Editing a nanobody against a two-component response regulator

The target is a two-component response regulator, possibly a single domain of it: MAEKPYILIIEDDPYILKMYELKLGMEGYEVKTAINGKIGVDKVSERKPDLILLDILMPEMDGFEVLEHLKGDPDTKNLPVLVLSNLGQEDHINKAMSFGVQGFIVKSQYTPSQVVDAIKGVIKKK

The starting nanobody, numbered sequentially like the target: QVQLQESGGGLVQAGGSLRLSCAASGSGYVTSTMGWYRQAPGKEREFVAGISSSRRTNYADSVKGRFTISRDNDTVYLQMNSLKPEDTAVYYCAALFSKPSSPGFLRLYWGQGTQVTVSS

A model of the two together, with the target as the first chain:
């Protein structure tokens, strides 16, 4: 029995969260949101997503701290993560690669619809 | 399309050295960060070393001081010195690629792997 792919979006901007939740929901995905890294880690523990869409720059627990938590836990370390960033800084890309993320999007270079299309390309291989 | 081709694996005695190479190719693709992972029998794949396009490096703690990553354009190298039996694994080249039309969308690609066996 096929279930909708489950996407968890971890992003501190509530307008960005709502926009992606709506757009990805319209594409047939089950979408949950987390407004910070701590809520994101808690929601992964409750139910494992098929893809984690992870913003790096967040207050309290940033995206790299989320990756440290996920990759340090055998139950979550293999979950696919697609990192979002406003800037394509080499240090961020280098660090994301060291966690084995599935991809990295410099979201400031794309429209929201283009980001959604890129996400669809990544998750359909599940 | 995107291809990563490893070479340089083999059998070596403990204390010895090997140099791995990985050539990245793909018409219409640009490489970003490249690196190496390894997977020992019965274990999870683990990060070994990475190098950015500006040649900034990072290493797993288990290999610091023994392994050196370097890069010449789209070819990445791993010099492995003072090899131990615990270094026995399949070594995978990995790279983030983008298309010129989508330079800010990087995807991770993997090579086929090359076997490194370190005997006592």
């Amino acid at each position: 029995m096929a279930e909708k792919p489950y996407i968890l979006i971890i992003e501190d901007d509530p307008y960005i969260l709502k926009m992606y939740e709506l757009k990805l929901g319209m594409e047939g995905y089950e979408v949950k949101t987390a407004i910070n890294g701590k809520i994101g880690v808690d929601k992964v523990s409750e139910r494992k997503p098929d893809l984690i869409l992870l913003d790096i720059l967040m207050p309290e627990m940033d995206g790299f701290e989320v990756l440290e938590h996920l990759k340090g836990d055998p139950d979550t370390k293999n979950l696919p993560v697609l990192v979002l960033s406003n800037l394509g800084q080499e240090d961020h890309i280098n660090k994301a690669m060291s966690f084995g993320v599935q991809g990295f999007i410099v979201k400031s270079q794309y429209t929201p619809s283009q980001v959604v299309d890129a996400i669809k390309g990544v998750i359909k291989k599940k | 399309q995107v291809q990563l081709q490893e070479s340089g694996g083999g059998l070596v005695q403990a204390g010895g050295s090997l140099r791995l190479s990985c050539a990245a190719s793909g018409s219409g693709y640009v490489t970003s960060t490249m690196g190496w992972y390894r997977q020992a029998p019965g274990k999870e794949r683990e990060f070994v070393a990475g190098i950015s396009s500006s040649r900034r490096t990072n290493y797993a703690d288990s290999v610091k001081g023994r392994f050196t990553i370097s890069r010449d354009n789209d070819t990445v190298y791993l010099q492995m010195n003072s090899l131990k039996p615990e270094d026995t694994a399949v070594y995978y080249c990995a790279a983030l690629f983008s298309k010129p039309s989508s330079p800010g969308f990087l995807r991770l690609y993997w090579g086929q792997g090359t076997q490194v066996t370190v005997s006592s």

All structures and binding outcomes here are computed predictions, not assay results.

The first variant changes binder phenylalanine 105 to tyrosine. This CDR3 ring packs against target Ile105, Ala118 and Val122, while its backbone hydrogen-bonds to target Tyr110. One would expect the variant to bind far more weakly than the starting design, our initial reference. No reliable pose emerges, perhaps because the added hydroxyl makes the ring too long for this spot.

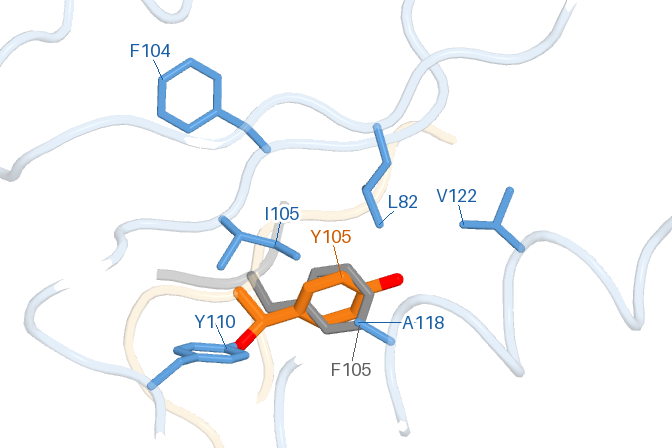
Phenylalanine 105 to tyrosine near target Ile105, Ala118 and Val122, with the old side chain gray, the new one orange and target residues blue. Here and below, any dashes link polar atoms that lie close in one sampled model; the description keeps to bonds found in a majority of the models.

Next is serine 32 to asparagine, at a CDR1 position that only grazes target Ile93. The prediction is favorable, and this variant becomes the reference. Asn32 makes the same marginal contact, so the interface offers no explanation.

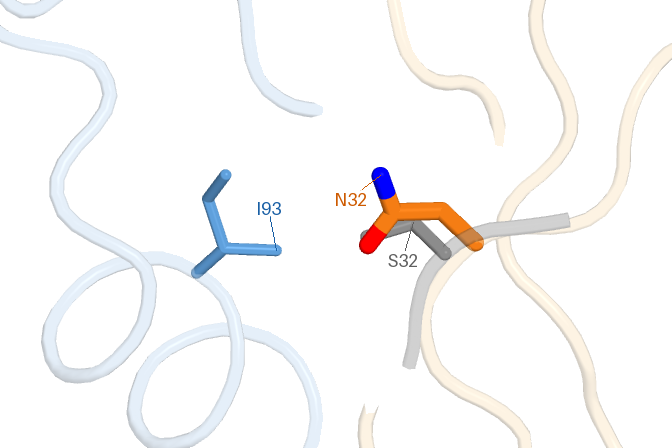
Serine 32 to asparagine beside target Ile93.

Three CDR3 edits come together: leucine 96 to histidine, phenylalanine 105 to tyrosine and leucine 106 to aspartate. Binder Leu96 rests on target Met97, Phe105 on target Ile105 and Ala118, and Leu106 on target Ile93 and Phe104. The computed verdict is strongly destabilizing, with no dependable pose. The tyrosine could suffice, given the first variant, though putting polar groups against hydrophobic side chains probably adds to the cost.

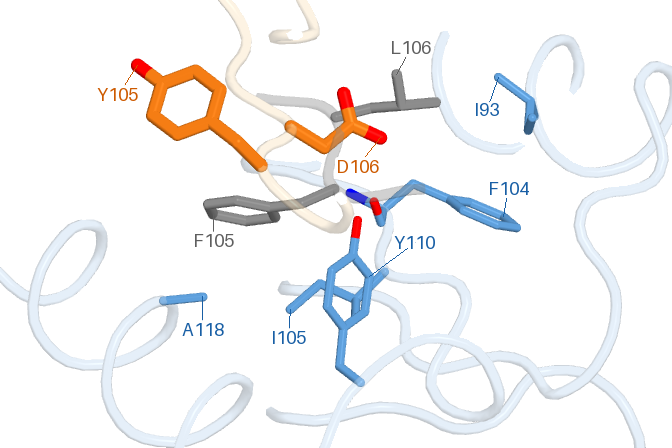
Leucine 106 to aspartate and phenylalanine 105 to tyrosine, laid onto the earlier pose near target Ile93, Phe104 and Ile105.

Now take threonine 31 to valine, serine 52 to threonine and leucine 96 to phenylalanine. Binder Thr31 has no steady contact, Ser52 in CDR2 hydrogen-bonds to target Glu90, and Leu96 lies on target Met97. Predicted binding improves, and all three edits enter the reference. Val31 stays free, Thr52 keeps the bond and adds packing on target Asn94, and Phe96 covers target Ile93, Met97, Val101 and Gly103. Framework Tyr37 also gains a bond to the target's Ser98 backbone. The ring plausibly fills a hydrophobic patch between helix and strand, but its share isn't isolated.

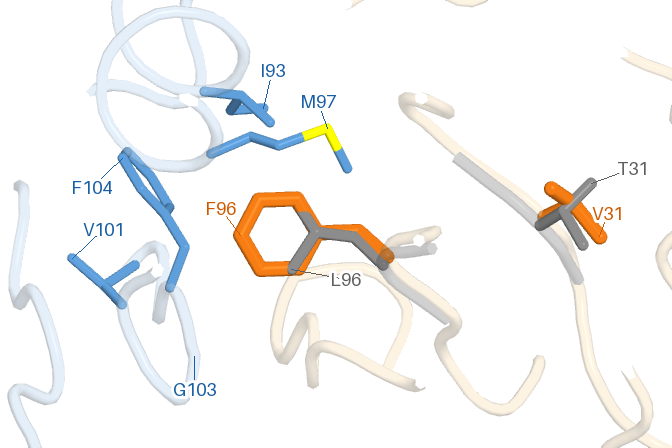
Leucine 96 to phenylalanine and threonine 31 to valine, with target Ile93, Met97, Val101 and Gly103.

Arginine 107 to lysine alters a CDR3 residue that leans on target Val122. The modelled outcome is a wash, so the reference stands. Lys107 leaves the valine and just brushes target Gln102 and Gly103, suggesting that the arginine's packing contributes little here.

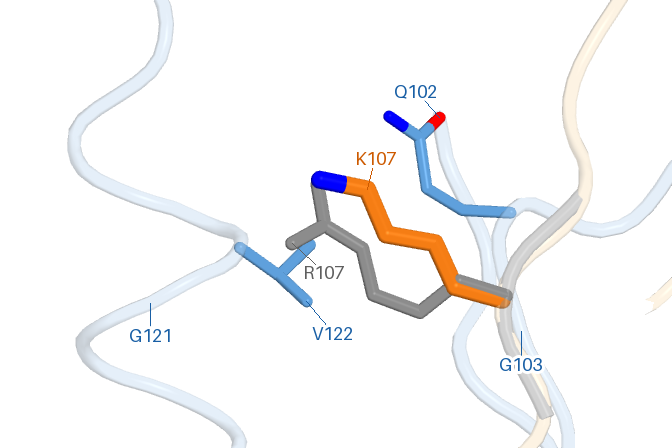
Arginine 107 to lysine near target Gln102, Gly103 and Val122.

Another variant combines glycine 50 to proline, phenylalanine 96 to glutamine and serine 102 to glycine. Binder Gly50 grazes target Asn94, Phe96 covers the patch around target Met97, and Ser102 packs on target Tyr110 and bonds to it through its backbone. One would expect much weaker binding than the reference's. The model finds no convincing pose; losing the ring or forcing proline into a nanobody strand could each be responsible.

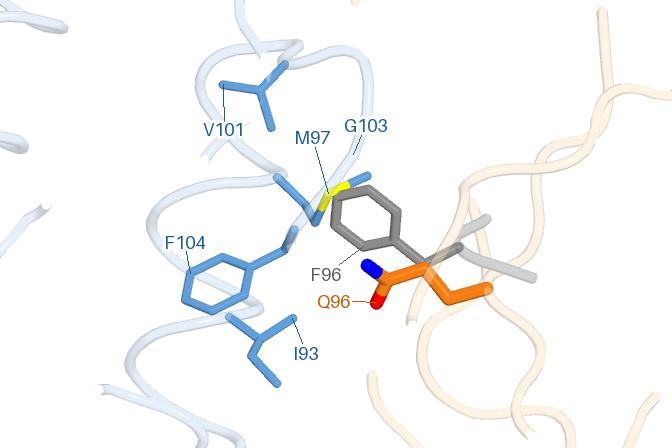
Phenylalanine 96 to glutamine amid target Ile93, Met97, Val101 and Gly103.

Serine 102 to glycine then comes alone, removing the side chain that lies against target Tyr110. It has essentially no predicted effect and isn't kept. The backbone hydrogen bond survives without the packing, so the previous loss more likely came from binder position 50 or 96.

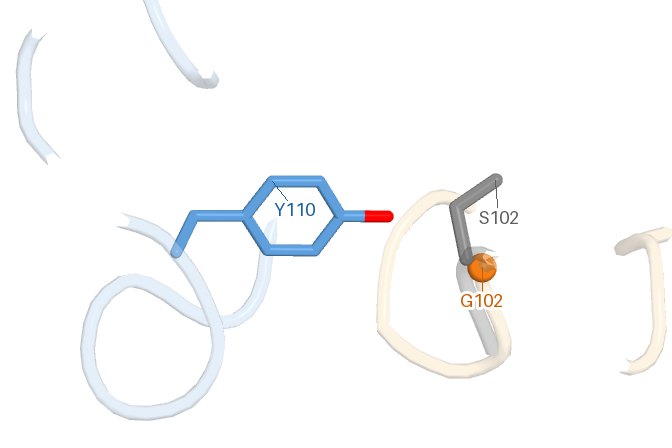
Serine 102 to glycine beside target Tyr110.

Staying in CDR3, we have serine 102 to arginine, glycine 104 to aspartate and arginine 107 to glutamine. Binder Ser102 meets target Tyr110, Arg107 meets target Val122, and Gly104 uses its backbone to bond with target Val106, Gln109 and Tyr110. The computed verdict is destabilizing. Arg102 and Gln107 make only glancing contacts, and Asp104 gains packing on target Val106 and Tyr110 but loses the Gln109 bond. The loop may need glycine's flexibility, though the edits can't be separated.

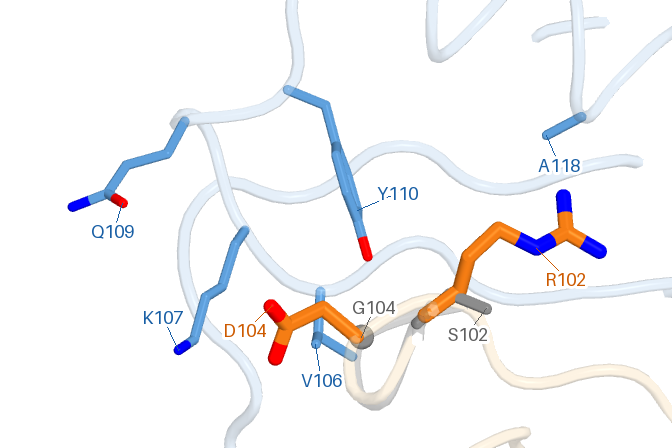
Glycine 104 to aspartate and serine 102 to arginine near target Val106, Gln109 and Tyr110.

The next set is glycine 35 to alanine, alanine 95 to tryptophan and proline 103 to serine. The first two binder positions barely reach target Met97, and the proline skims target Gln109 and Tyr110. Predicted binding deteriorates sharply against the reference, and no credible pose remains. Added bulk near the methionine, or a looser CDR3, might explain it.

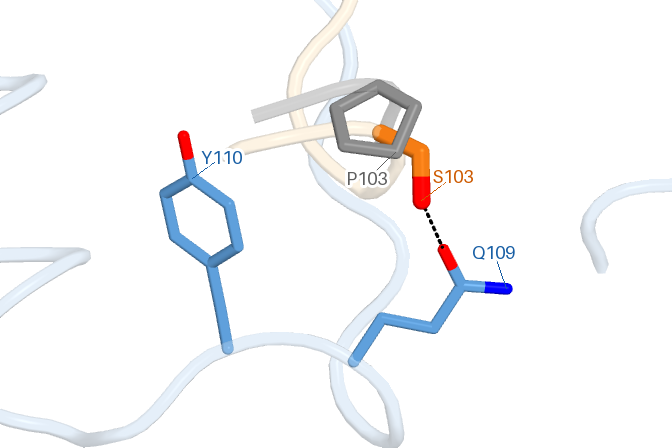
Proline 103 to serine near target Gln109 and Tyr110.

Valine 31 to threonine reverses an earlier CDR1 edit at a position with no steady target contact. The predicted result is a wash, and valine stays. Threonine makes no lasting contact either, so the earlier gain probably belongs to binder Thr52, Phe96 or both.

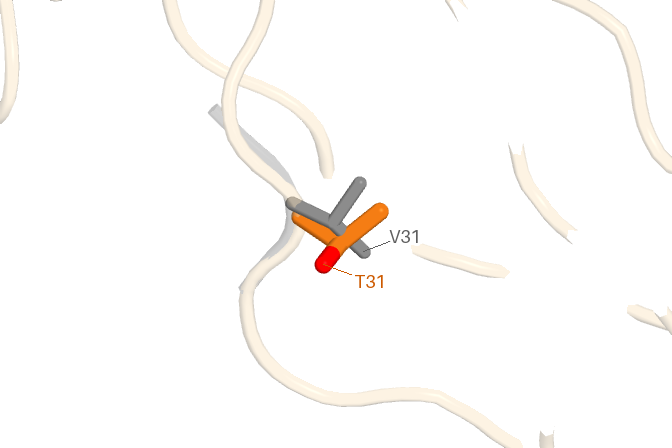
Valine 31 to threonine, with no target residue close enough to draw.

Glycine 50 to asparagine comes with isoleucine 51 to leucine and proline 103 to isoleucine. The two CDR2 residues lightly touch target Asn94, and the proline lightly touches target Gln109 and Tyr110. One would expect this variant to bind more weakly than the reference. Yet binder Asn50 and Arg56 gain hydrogen bonds to target Asn94, and Ile103 gains one to target Tyr110. Binder Thr33 and Ser102 lose their packing on those same two residues, so the new bonds may come at the expense of fit.

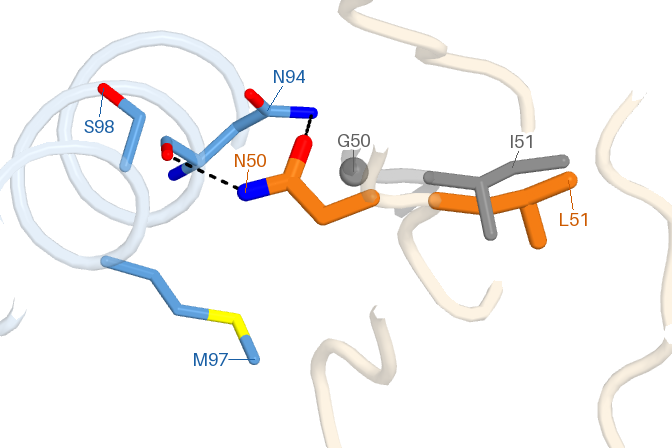
Glycine 50 to asparagine and isoleucine 51 to leucine near target Asn94, Met97 and Ser98.

Glycine 35 to glutamate is a single edit at the CDR1 position just touching target Met97. The prediction is strongly unfavorable, with no trustworthy pose. There is probably little room for a side chain here, which would also fit the result with alanine.

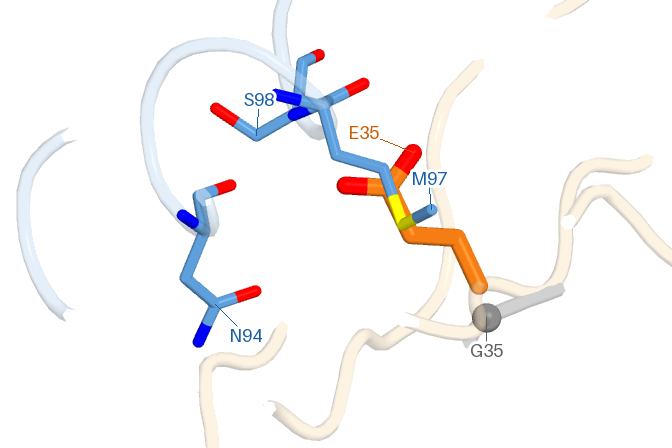
Glycine 35 to glutamate, laid onto the earlier pose near target Asn94, Met97 and Ser98.

Consider threonine 33 to histidine, methionine 34 to phenylalanine and alanine 94 to proline. Binder Thr33 packs on target Asn94 and Met97, while the other two only skirt that methionine. The modelled verdict is destabilizing. His33 reaches further, to target Ile93 and Glu90, and both it and binder Ser53 bond to the glutamate. These contacts don't explain the loss; the other two edits may strain the nanobody's core.

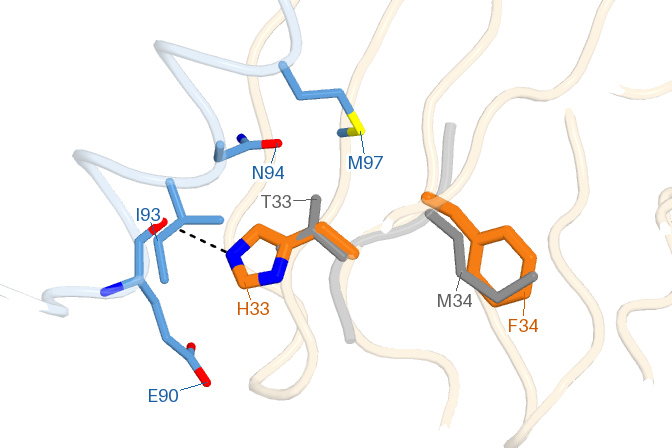
Threonine 33 to histidine and methionine 34 to phenylalanine near target Glu90, Ile93, Asn94 and Met97.

Isoleucine 51 to glycine and serine 53 to valine now accompany phenylalanine 105 to tyrosine. The CDR2 pair graze target Asn94 and Glu90 respectively, and the ring sits on target Ile105, Ala118 and Val122. Predicted binding falls below the reference's. This time the tyrosine can be placed, trading target Val122 for packing on Tyr110. Binder Asn58 gains a bond to target Asn94, but Ser102, Gly104 and Arg107 each lose a contact, as though the longer ring displaced the loop.

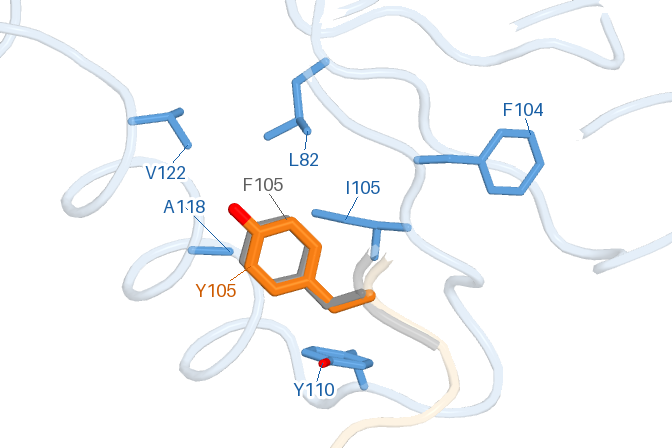
Phenylalanine 105 to tyrosine among target Ile105, Tyr110, Ala118 and Val122.

Then come valine 30 to threonine, serine 53 to proline and phenylalanine 105 to aspartate. Binder Val30 has no steady contact, Ser53 grazes target Glu90, and Phe105 occupies the same hydrophobic spot. The computed outcome is a gain, and this becomes the reference. Thr30 and Pro53 add no contacts, while Asp105 keeps only the packing on target Ile105 and the backbone bond to Tyr110. Binder Ser102 swaps packing for a side-chain bond to target Tyr110, and Arg107 bonds to the target's Ala118 backbone. A smaller residue may let CDR3 settle, or proline may stiffen CDR2; neither is tested alone.

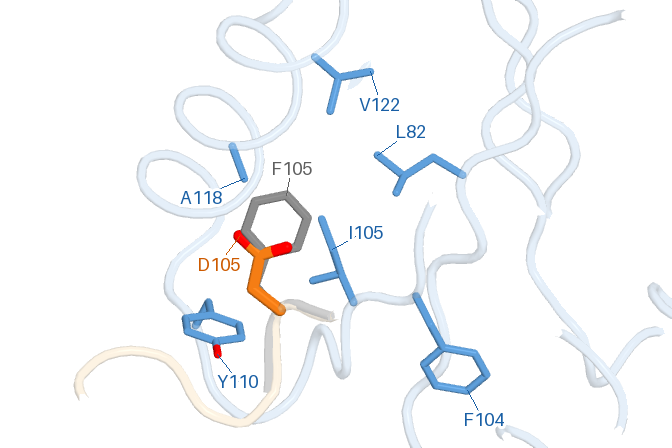
Phenylalanine 105 to aspartate near target Ile105, Tyr110, Ala118 and Val122.

Leucine 108 to phenylalanine enlarges a CDR3 residue that packs on target Met97, Gly100 and Gln102 and pairs backbones with that glutamine. One would expect weaker binding than the reference's. Phe108 keeps everything but the Gly100 contact, suggesting that a flat ring follows this target loop less closely.

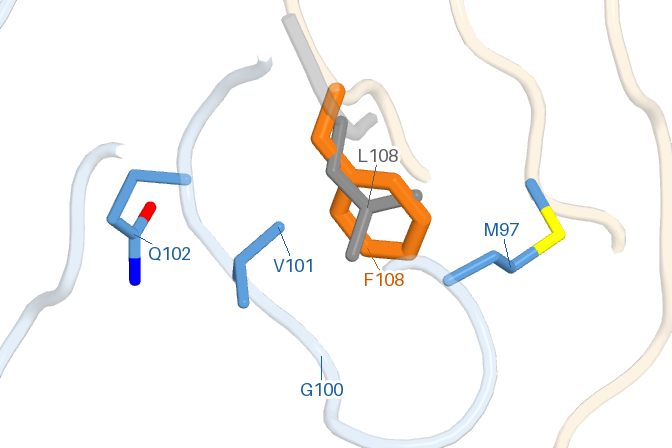
Leucine 108 to phenylalanine near target Met97, Gly100 and Gln102.

Asparagine 32 to alanine joins glycine 35 to threonine and threonine 57 to leucine, at positions that lightly touch target Ile93, Met97 and Asn94 respectively. The prediction is strongly unfavorable, and no secure pose is found. Binder position 35 is the likeliest cause, since every variant replacing that glycine has fared this way.

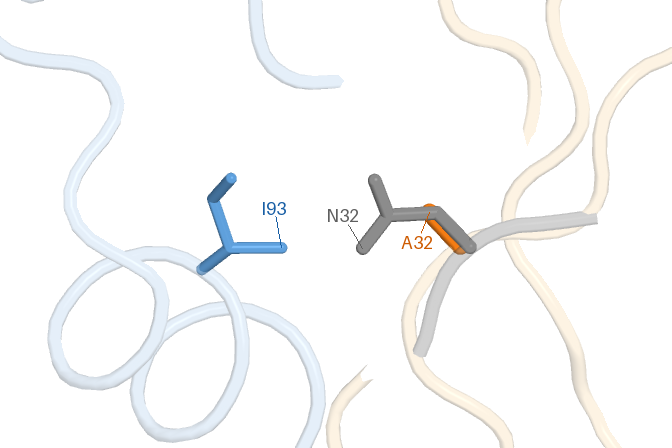
Asparagine 32 to alanine, laid onto the earlier pose beside target Ile93.

The best design is therefore the reference carrying binder Thr30, Val31, Asn32, Thr52, Pro53, Phe96 and Asp105. It has a confidently modelled interface and is predicted to bind far better than the start: QVQLQESGGGLVQAGGSLRLSCAASGSGYTVNTMGWYRQAPGKEREFVAGITPSRRTNYADSVKGRFTISRDNDTVYLQMNSLKPEDTAVYYCAAFFSKPSSPGDLRLYWGQGTQVTVSS

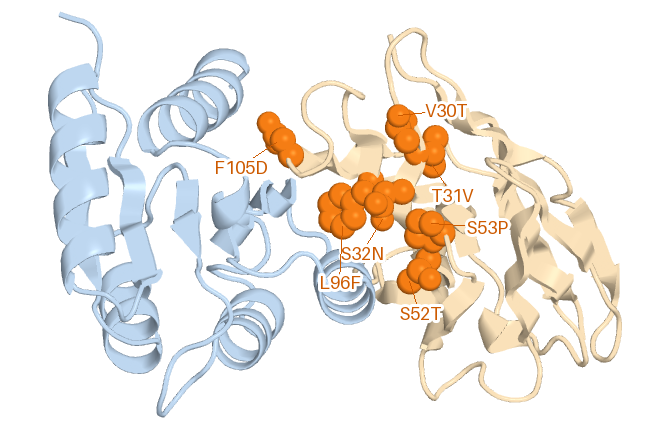
The final complex, with the target pale blue, the binder pale orange and side chains differing from the start as orange spheres.

The predictions favor hydrophobic cover around target Ile93 and Met97, with phenylalanine at binder position 96 and leucines at 106 and 108. They retain CDR3 backbone pairing from binder Gly104, Leu106 and Leu108 to target Val106, Phe104 and Gln102. Along the target helix, binder Thr52 and Ser54 offer hydroxyls to Glu90, Arg56 a positive charge to Asp91, and Tyr37 hydrogen bonds to the backbone around Met97. Framework Phe47 packs on target Ser98, and Glu44 forms a salt bridge with target Lys77, though several of these contacts are never varied.

Binder positions 31, 102 and 107 tolerate modest changes, and 105 need not be aromatic. The predictions disfavor a side chain at 35, tyrosine at 105 and phenylalanine at 108. Less certainly, because these edits come in combinations, they also disfavor polar residues at 96 or 106 and replacing the glycines at 50 and 104.